# Side chains at the interface of a nanobody and a ParE-like toxin

A lone phenylalanine, set on a strand, was the only aromatic residue in the binding site of the target, a bacterial ParE-like toxin domain-containing protein. The rest of the site mixed leucines and other nonpolar residues with glutamines and a few charges.

Target sequence: MNSRTTIQFRKLFADLPEQVQEQTRSAYRQFTKDPTHPSLRFKKVHPDLPIYSARISKNYRAVGQLDGDTIIWFWVGSHAEYDKLLGQL

Starting nanobody (VHH) sequence: QLQLVESGGGLVQPGGSLRLSCEASGSFSNILFGAWYRQAPGKQRELVAWISITGYTIYADSVKGRFTISRDNAKNTVYLQMNSLRPEDTAIYYCAALDLGSKRATIHWGKGTPVTVSS

Predicted structure:
Amino acid sequence: MNSRTTIQFRKLFADLPEQVQEQTRSAYRQFTKDPTHPSLRFKKVHPDLPIYSARISKNYRAVGQLDGDTIIWFWVGSHAEYDKLLGQL
Amino acid sequence: QLQLVESGGGLVQPGGSLRLSCEASGSFSNILFGAWYRQAPGKQRELVAWISITGYTIYADSVKGRFTISRDNAKNTVYLQMNSLRPEDTAIYYCAALDLGSKRATIHWGKGTPVTVSS
Repeated sequence: MNSRTTIQFRKLFADLPEQVQEQTRSAYRQFTKDPTHPSLRFKKVHPDLPIYSARISKNYRAVGQLDGDTIIWFWVGSHAEYDKLLGQL
Repeated sequence: QLQLVESGGGLVQPGGSLRLSCEASGSFSNILFGAWYRQAPGKQRELVAWISITGYTIYADSVKGRFTISRDNAKNTVYLQMNSLRPEDTAIYYCAALDLGSKRATIHWGKGTPVTVSS
């Protein structure tokens, strides 16, 4: 599975605390190595749309869109903001 | 704010065709994905077609081979070409889009455009 990021993802990433930025880089490397690793909790989070989430840390999540064999990460943020995003989908 | 304006709906006979347009207005960047939903009276809103930023598409089984979703990123517009229309396609059709320029990745909905397929 290939992985890409959007401009919006990169803007959100830049606003994260430095510790969370490093956790995000670590999760991205782990996803590239093995997207099934249990720490990632990579899963589909919408019943109809190809929207997936991955765990960055206890309090942070990333959200992406599966497009063919590529996951396009478009969002990263706190778990509270993640719950609000999913409620809109 | 992003606004979505649907057009192209109307009354058509069975077997006919319509082309719906959904134009995004206001200041923003490209649409991440676009979708058409429909809602018939007394039914839940259902996904009809979905298109990603790269052009990957998903269709409801009931419309496969008859409907085609497409997008023109330069115009911030998503289209739905509806061919071989049937009475069961009668519904209000809603455009939905996720804006890439939004800090919170907000889903926007249009007000809907009615489509009636009847003799």

All structures and outcomes here came from computation, and none was measured in an experiment. Each variant was compared with the parent, meaning the best design up to that point. Numbering is sequential along each chain rather than by an antibody scheme, and residues belong to the nanobody unless marked as the target's.

## 1. Leu32→Ser, Tyr56→Asn and Ser102→Asn

In the starting design, Leu32 of CDR1 touched target Phe74, Tyr56 of CDR2 lay against target Asp67, and Ser102 of CDR3 made a backbone hydrogen bond with target Gln8. Together the changes were predicted to be neutral, and the parent stayed. Ser32 and Asn56 hydrogen-bonded to target Gln65 and Asp67 respectively, while Asn102 had no stable partner. The new bonds may have offset the lost contacts.

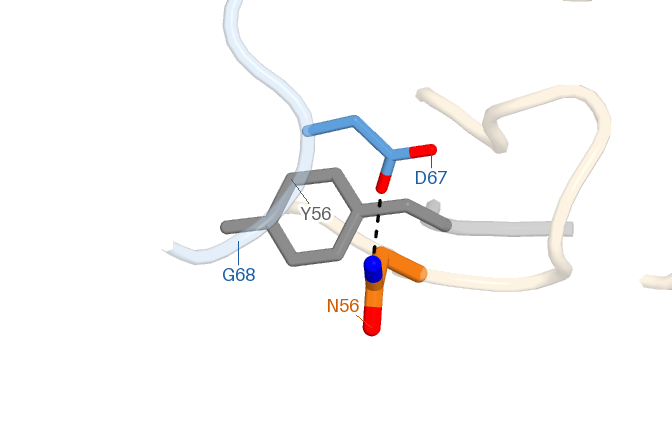
Tyr56→Asn, with the old side chain in gray, the new one in orange, and target Asp67 and Gly68 in blue. Here and below, any dashes link polar atoms that lie close in one sampled model; the text goes by what most predictions agree on, which may be fewer bonds.

## 2. Tyr56→Asn, Asp99→Glu and Lys103→Tyr

Tyr56 rested on target Asp67. In CDR3, Asp99 had no lasting contact, and Lys103 grazed target Gln8, Leu12, Asp15 and Trp75. This variant was predicted to be beneficial and became the parent. Asn56 hydrogen-bonded to target Asp67, Tyr103 lay against target Leu12, and Glu99 remained unengaged. Leu32, Leu47 and Thr54 also gained packing. An amide suits a carboxylate and a ring suits a leucine, but no single change could be credited.

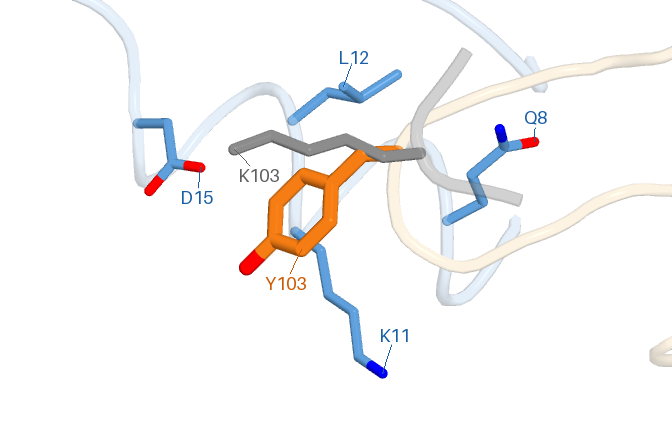
Lys103→Tyr beside target Gln8, Lys11, Leu12 and Asp15.

## 3. Ile107→Leu

Ile107 in CDR3 sat against Gln88 and Leu89, the target's last two residues. Leucine was predicted to be beneficial and was carried forward. It kept the packing with target Leu89, while Asn56 added packing with target Asp67. Moving the branch point one carbon outward may have improved the fit, although the contacts did not clearly explain the gain.

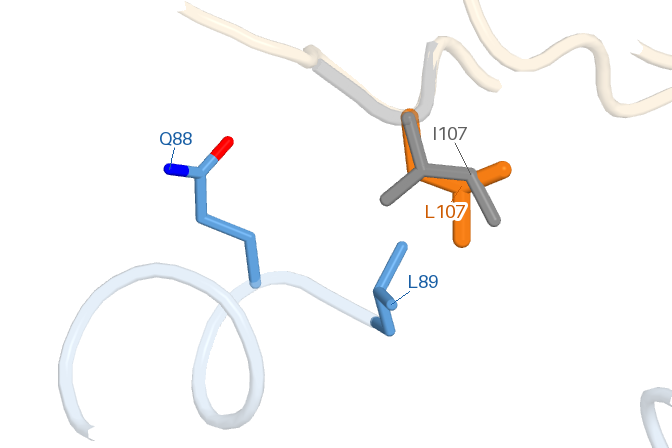
Ile107→Leu with target Gln88 and Leu89.

## 4. Arg104→Pro

Arg104 in CDR3 shared a backbone hydrogen bond with target Gln8. The change was predicted to be strongly deleterious. Pro104 touched target Gln88 instead, and both Leu100 and Gly101 lost their contacts with target Gln8. Proline restricts the backbone and lacks an amide hydrogen, so it probably reshaped this stretch of the loop.

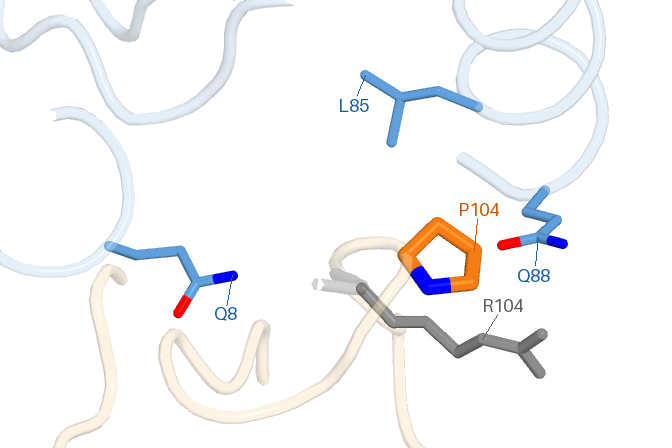
Arg104→Pro near target Gln8, Leu85 and Gln88.

## 5. Ser52→His

Ser52 in CDR2 hydrogen-bonded to target Asp67. With histidine, the predicted effect was strongly deleterious. The nanobody could not be placed reliably on the target, so no new contacts could be read. The ring was perhaps too large for a space that suited a hydroxyl.

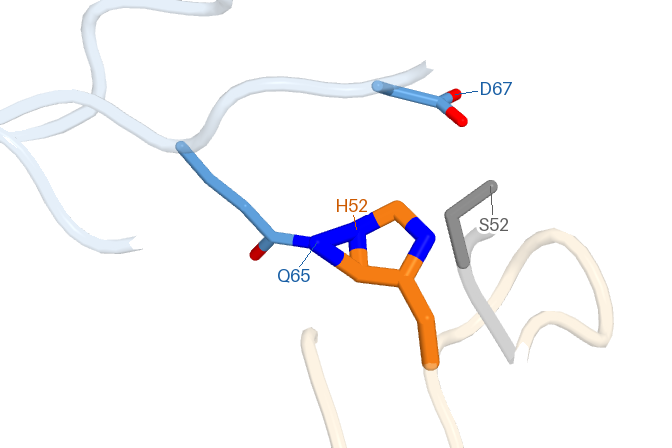
Ser52→His with target Gln65 and Asp67.

## 6. Ile53→Asp

Ile53 in CDR2 made no consistent contact with the target. Aspartate was predicted to be beneficial, and this variant became the parent. Asp53 lay near target Asp67, pairing like charges, and Gly101 and Arg104 lost their backbone hydrogen bonds with target Gln8. These contacts did not explain the improvement.

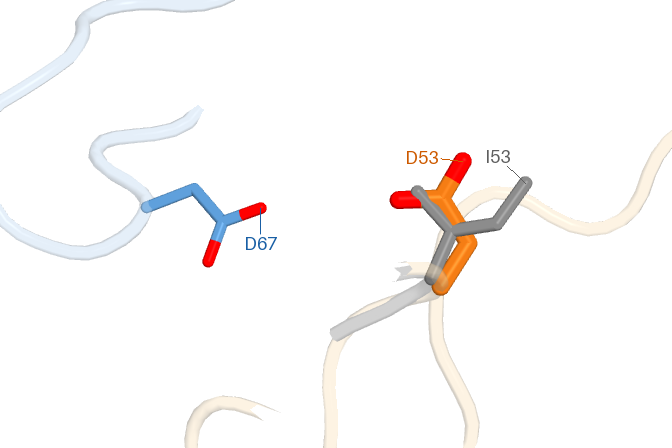
Ile53→Asp and target Asp67.

## 7. Ile58→Leu, Ser102→Asp and Thr106→Ile

Ile58 in CDR2 rested against target Pro50. In CDR3, Ser102 skimmed target Gln8, Lys11 and Leu12, and Thr106 brushed target Gln88. The set was predicted to be neutral and was not kept. Leu58 and Ile106 preserved the old contacts. Asp102 formed a salt bridge with target Lys11 and a backbone hydrogen bond with target Gln8, and Trp50 gained a hydrogen bond to target Gln65. The added polar contacts apparently brought little net advantage.

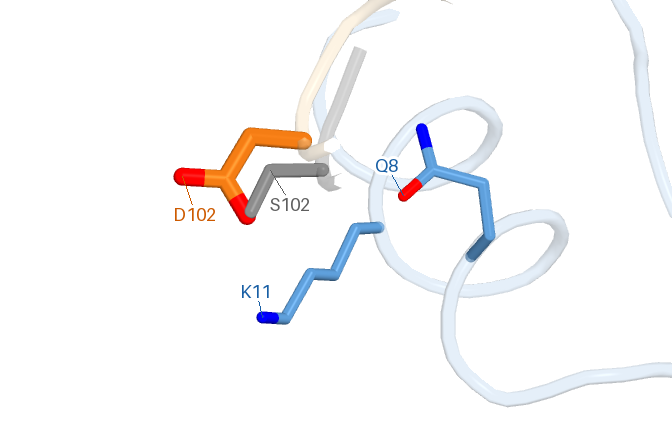
Ser102→Asp beside target Gln8 and Lys11.

## 8. Leu32→Tyr, Thr54→Tyr and Ser102→Tyr

Leu32 contacted target Gln65 and Phe74, Thr54 in CDR2 hydrogen-bonded to target Asp67, and Ser102 lightly touched target Gln8, Lys11 and Leu12. The three tyrosines were predicted to be strongly deleterious. Tyr32 kept the same partners, and Tyr102 engaged target Gln8 and Lys11. Tyr54, however, traded its hydrogen bond for packing with target Ile72, and Ala105 lost its backbone hydrogen bond with target Gln88. The combined bulk may have disturbed the fit.

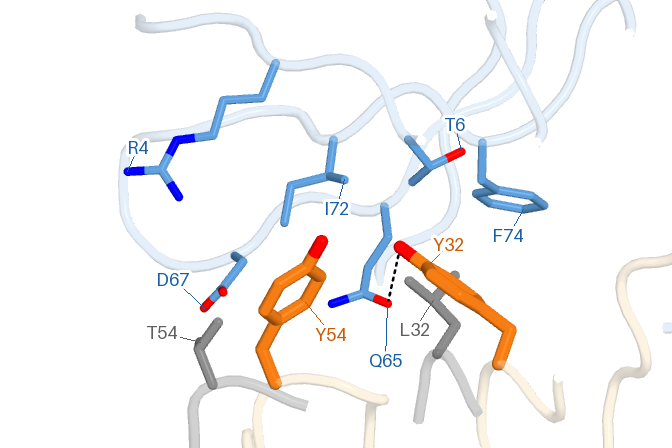
Leu32→Tyr and Thr54→Tyr among target Arg4, Thr6, Gln65, Asp67, Ile72 and Phe74.

## 9. Ser102→Asp

Ser102, in glancing contact with target Gln8, Lys11 and Leu12, was here changed alone. The result was predicted to be neutral, leaving the parent in place. Asp102 formed a salt bridge with target Lys11, and both it and Tyr103 packed against that lysine. Charged groups must shed water to pair, a cost that may have cancelled the attraction.

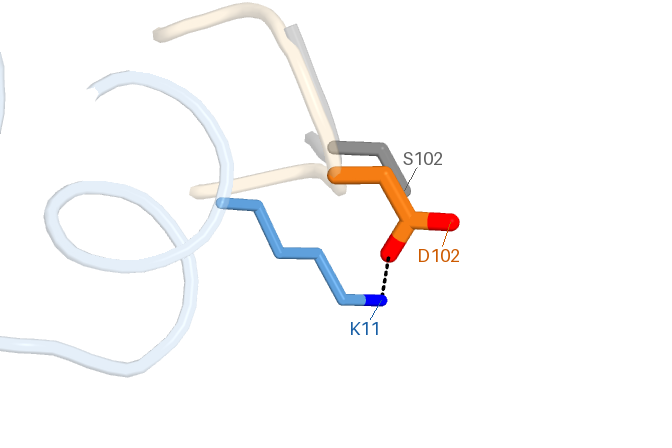
Ser102→Asp with target Lys11.

## 10. Leu100→Ile

Leu100 in CDR3 nestled against target Thr6, Gln8 and Phe74. Its isomer was predicted to be strongly deleterious. Ile100 still met target Gln8 and Phe74 but no longer reached target Thr6. Shape seemed to matter beyond hydrophobicity, since isoleucine branches next to the backbone and distributes the same volume differently.

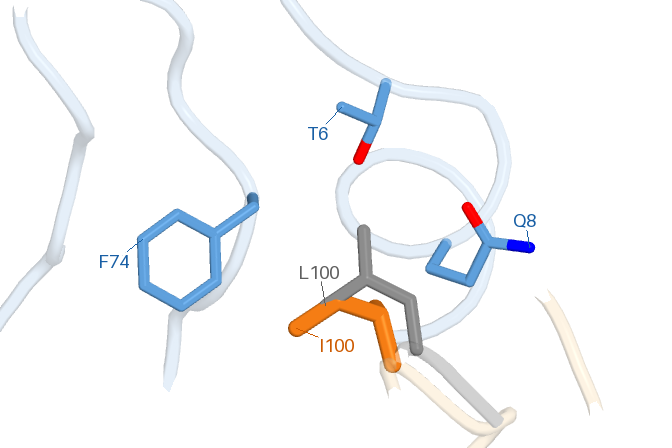
Leu100→Ile with target Thr6, Gln8 and Phe74.

## 11. Leu32→Pro, Ser52→Asp and Leu100→Pro

Both leucines touched target Phe74, among other partners, and Ser52 bonded to target Asp67. This combination was predicted to be strongly deleterious. The nanobody shifted on the target: Pro32 met target Gln8, Pro100 only grazed it, and Asp52 lay against target Thr6. Phe33 and Trp50 gained contact with target Phe74 but lost target Leu49 and Pro50 respectively. Backbone strain, lost leucine packing or repulsion from target Asp67 could each have contributed.

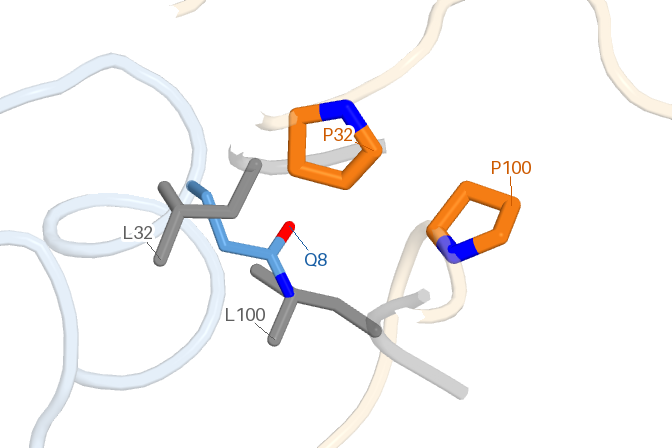
Leu32→Pro and Leu100→Pro near target Gln8, with the parent overlaid on the variant's pose.

## 12. Ile58→Ser

Ile58 lay against the ring of target Pro50. Serine at this position was predicted to be strongly deleterious. It made no stable contact, and despite some new packing elsewhere, Leu47, Trp50 and Ala105 lost interactions with target Leu49, Gln65 and Gln88 respectively. Since leucine had been tolerated in variant 7, the position probably needed a sizeable nonpolar side chain.

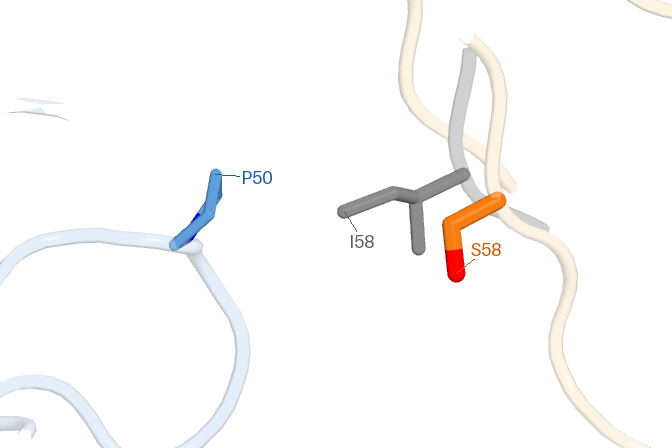
Ile58→Ser beside target Pro50.

## 13. Trp50→Thr and Leu107→Tyr

Trp50 in CDR2 spanned target Leu49, Pro50 and Gln65. Leu107 touched target Leu89 and made a backbone hydrogen bond with target Gln88. The pair was predicted to be strongly deleterious, and no dependable arrangement of the complex emerged. Threonine covers far less surface than tryptophan, and tyrosine may have crowded the target's C-terminus, but the two effects could not be separated.

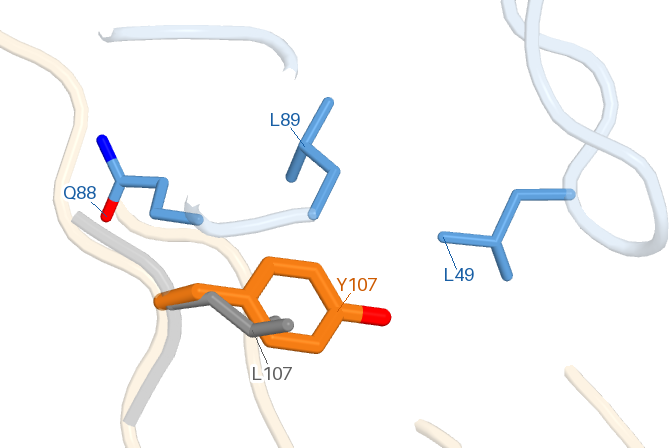
Leu107→Tyr near target Leu49, Gln88 and Leu89, with the variant overlaid on the parent's pose.

## 14. Gly34→Asn and Tyr103→Lys

Gly34 in CDR1 had no regular partner on the target, while Tyr103 in this parent hydrogen-bonded to target Asp15. The two changes were predicted to be beneficial and were both kept, returning position 103 to its starting residue. Asn34 made no stable contact, and Lys103 only brushed target Leu12, so the interface offered no explanation. An effect within the nanobody itself was possible.

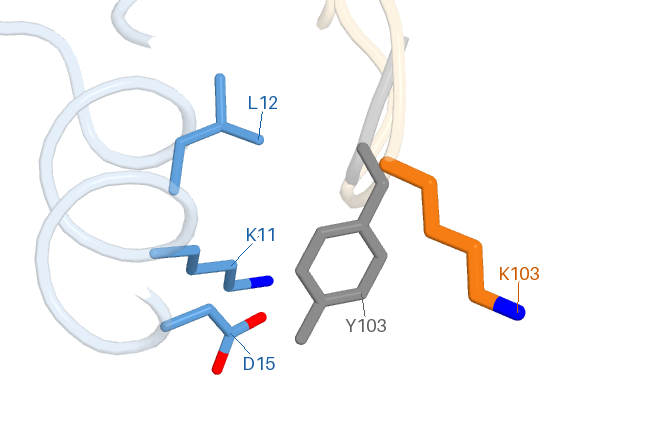
Tyr103→Lys with target Lys11, Leu12 and Asp15.

## 15. Asn30→Ser and Ser102→Asp

Asn30 in CDR1 hydrogen-bonded to target Gln8, and Ser102 grazed target Lys11 and Leu12. The variant was predicted to be neutral and was set aside. Ser30 preserved the hydrogen bond, suggesting that either small polar residue could serve. Asp102 again paired with target Lys11 without evident gain.

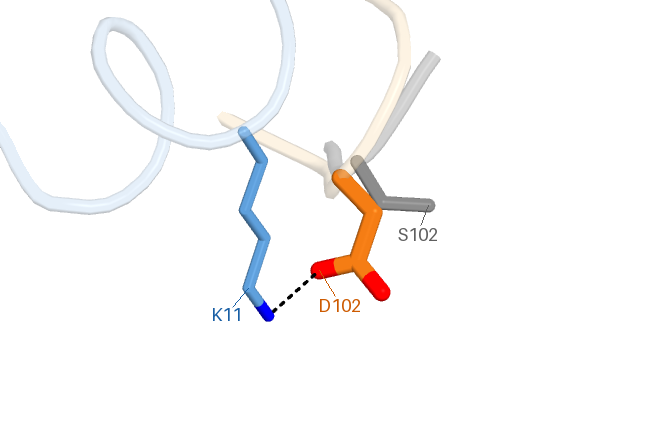
Ser102→Asp next to target Lys11.

## 16. Phe33→Asn and Thr106→Tyr

Phe33 in CDR1 pressed against target Leu49 and Gln65, whereas Thr106 scarcely reached target Gln88. Changing both was predicted to be strongly deleterious. Asn33 hydrogen-bonded to target Gln65 but gave up target Leu49, and Tyr106 found no lasting partner. Ala105 and Leu107 lost their backbone hydrogen bonds with target Gln88. Lost nonpolar packing, a displaced CDR3 or both may have been responsible.

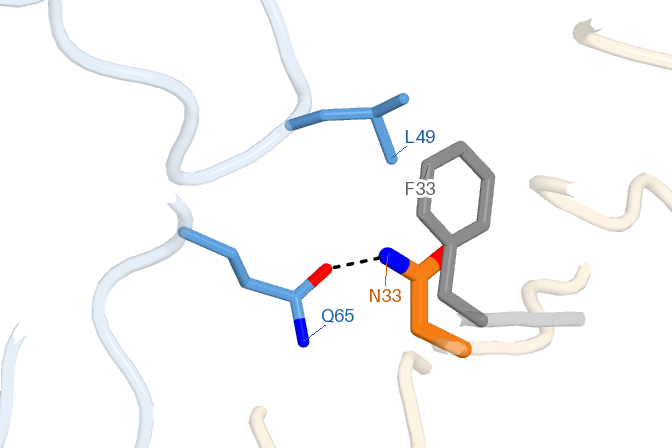
Phe33→Asn with target Leu49 and Gln65.

## 17. Ser52→Asn

Ser52 still held its hydrogen bond to target Asp67. Asparagine was predicted to be strongly deleterious. It bonded to the same aspartate, but Asp53 moved away from that residue, Phe33 lost target Gln65, and Ala105 lost its bond with target Gln88. Taken with the histidine and aspartate variants, this suggested that the position needed small size as well as a hydrogen-bond donor.

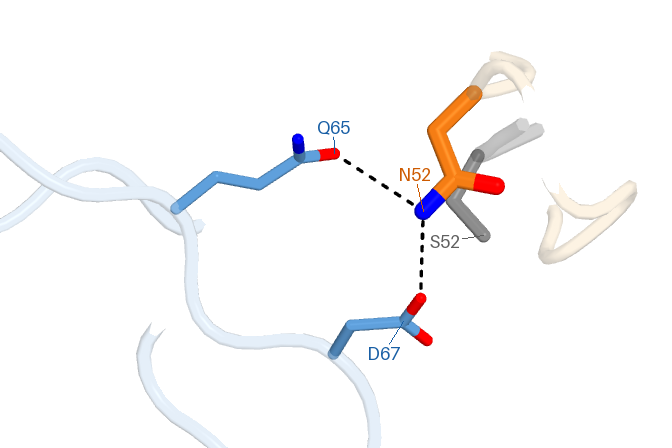
Ser52→Asn near target Gln65 and Asp67.

## 18. Ser102→Asp

In the parent carrying Asn34 and Lys103, Ser102 made only slight contact with target Lys11 and Leu12. Aspartate was once more predicted to be neutral, and serine stayed. The packing and salt bridge with target Lys11 returned, so this charge pair appeared dispensable whether tyrosine or lysine occupied position 103.

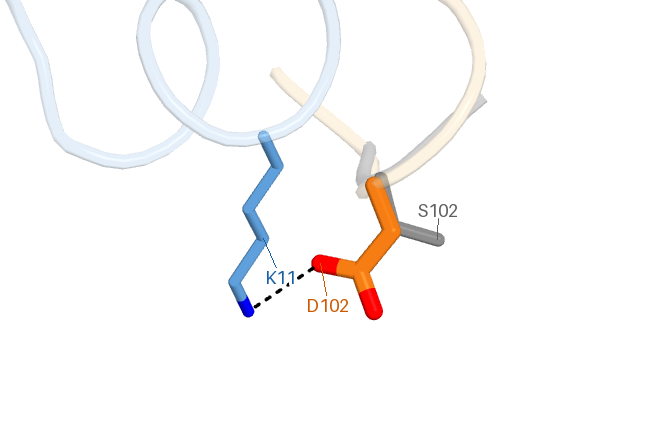
Ser102→Asp and target Lys11.

## 19. Thr106→Gly

Thr106 made marginal contact with target Gln88. Removing its side chain was predicted to be strongly deleterious. Gly106 still brushed that glutamine, but the flanking Ala105 and Leu107 lost their backbone hydrogen bonds to it. Those bonds had survived in the variant with isoleucine and vanished in the one with tyrosine, so a β-branched residue probably helped hold the backbone in place.

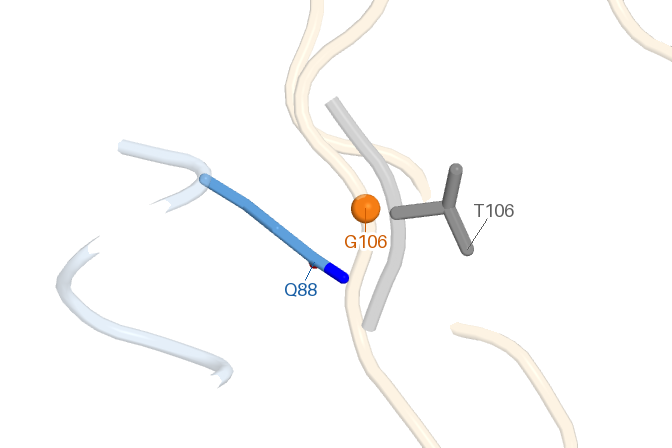
Thr106→Gly beside target Gln88.

## The best design and what this target wants

Variant 14 was the best overall, and its predicted binding was far better than that of the start. It carried Gly34→Asn, Ile53→Asp, Tyr56→Asn, Asp99→Glu and Ile107→Leu, and its interface was modelled with confidence.

Final sequence: QLQLVESGGGLVQPGGSLRLSCEASGSFSNILFNAWYRQAPGKQRELVAWISDTGNTIYADSVKGRFTISRDNAKNTVYLQMNSLRPEDTAIYYCAALELGSKRATLHWGKGTPVTVSS

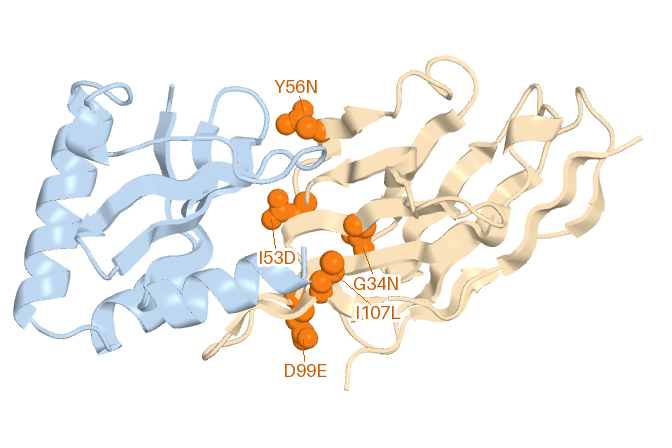
The final complex, with the target in pale blue, the nanobody in pale orange, and side chains that differ from the start as orange spheres.

The predictions favored well-fitted nonpolar side chains in three places. Leu32, Leu98, Leu100 and Ala105 gathered around target Phe74. Phe33, framework Leu47, Trp50 and Ile58 covered the target loop bearing Leu49 and Pro50, and Leu107 met target Leu89. Leucine was preferred to isoleucine at both 100 and 107.

Among polar contacts, the predictions favored compact donors at 52, 54 and 56 around target Asp67, especially serine at 52. They also favored backbone hydrogen bonds from 105 and 107 to target Gln88, apparently supported by a β-branched residue at 106. Aspartate was preferred to isoleucine at 53 for reasons that remained unclear, while a salt bridge to target Lys11 was optional.

The changes to avoid, by these predictions, were a larger residue at 52, a small polar one at 58, isoleucine at 100, proline at 104 and glycine at 106.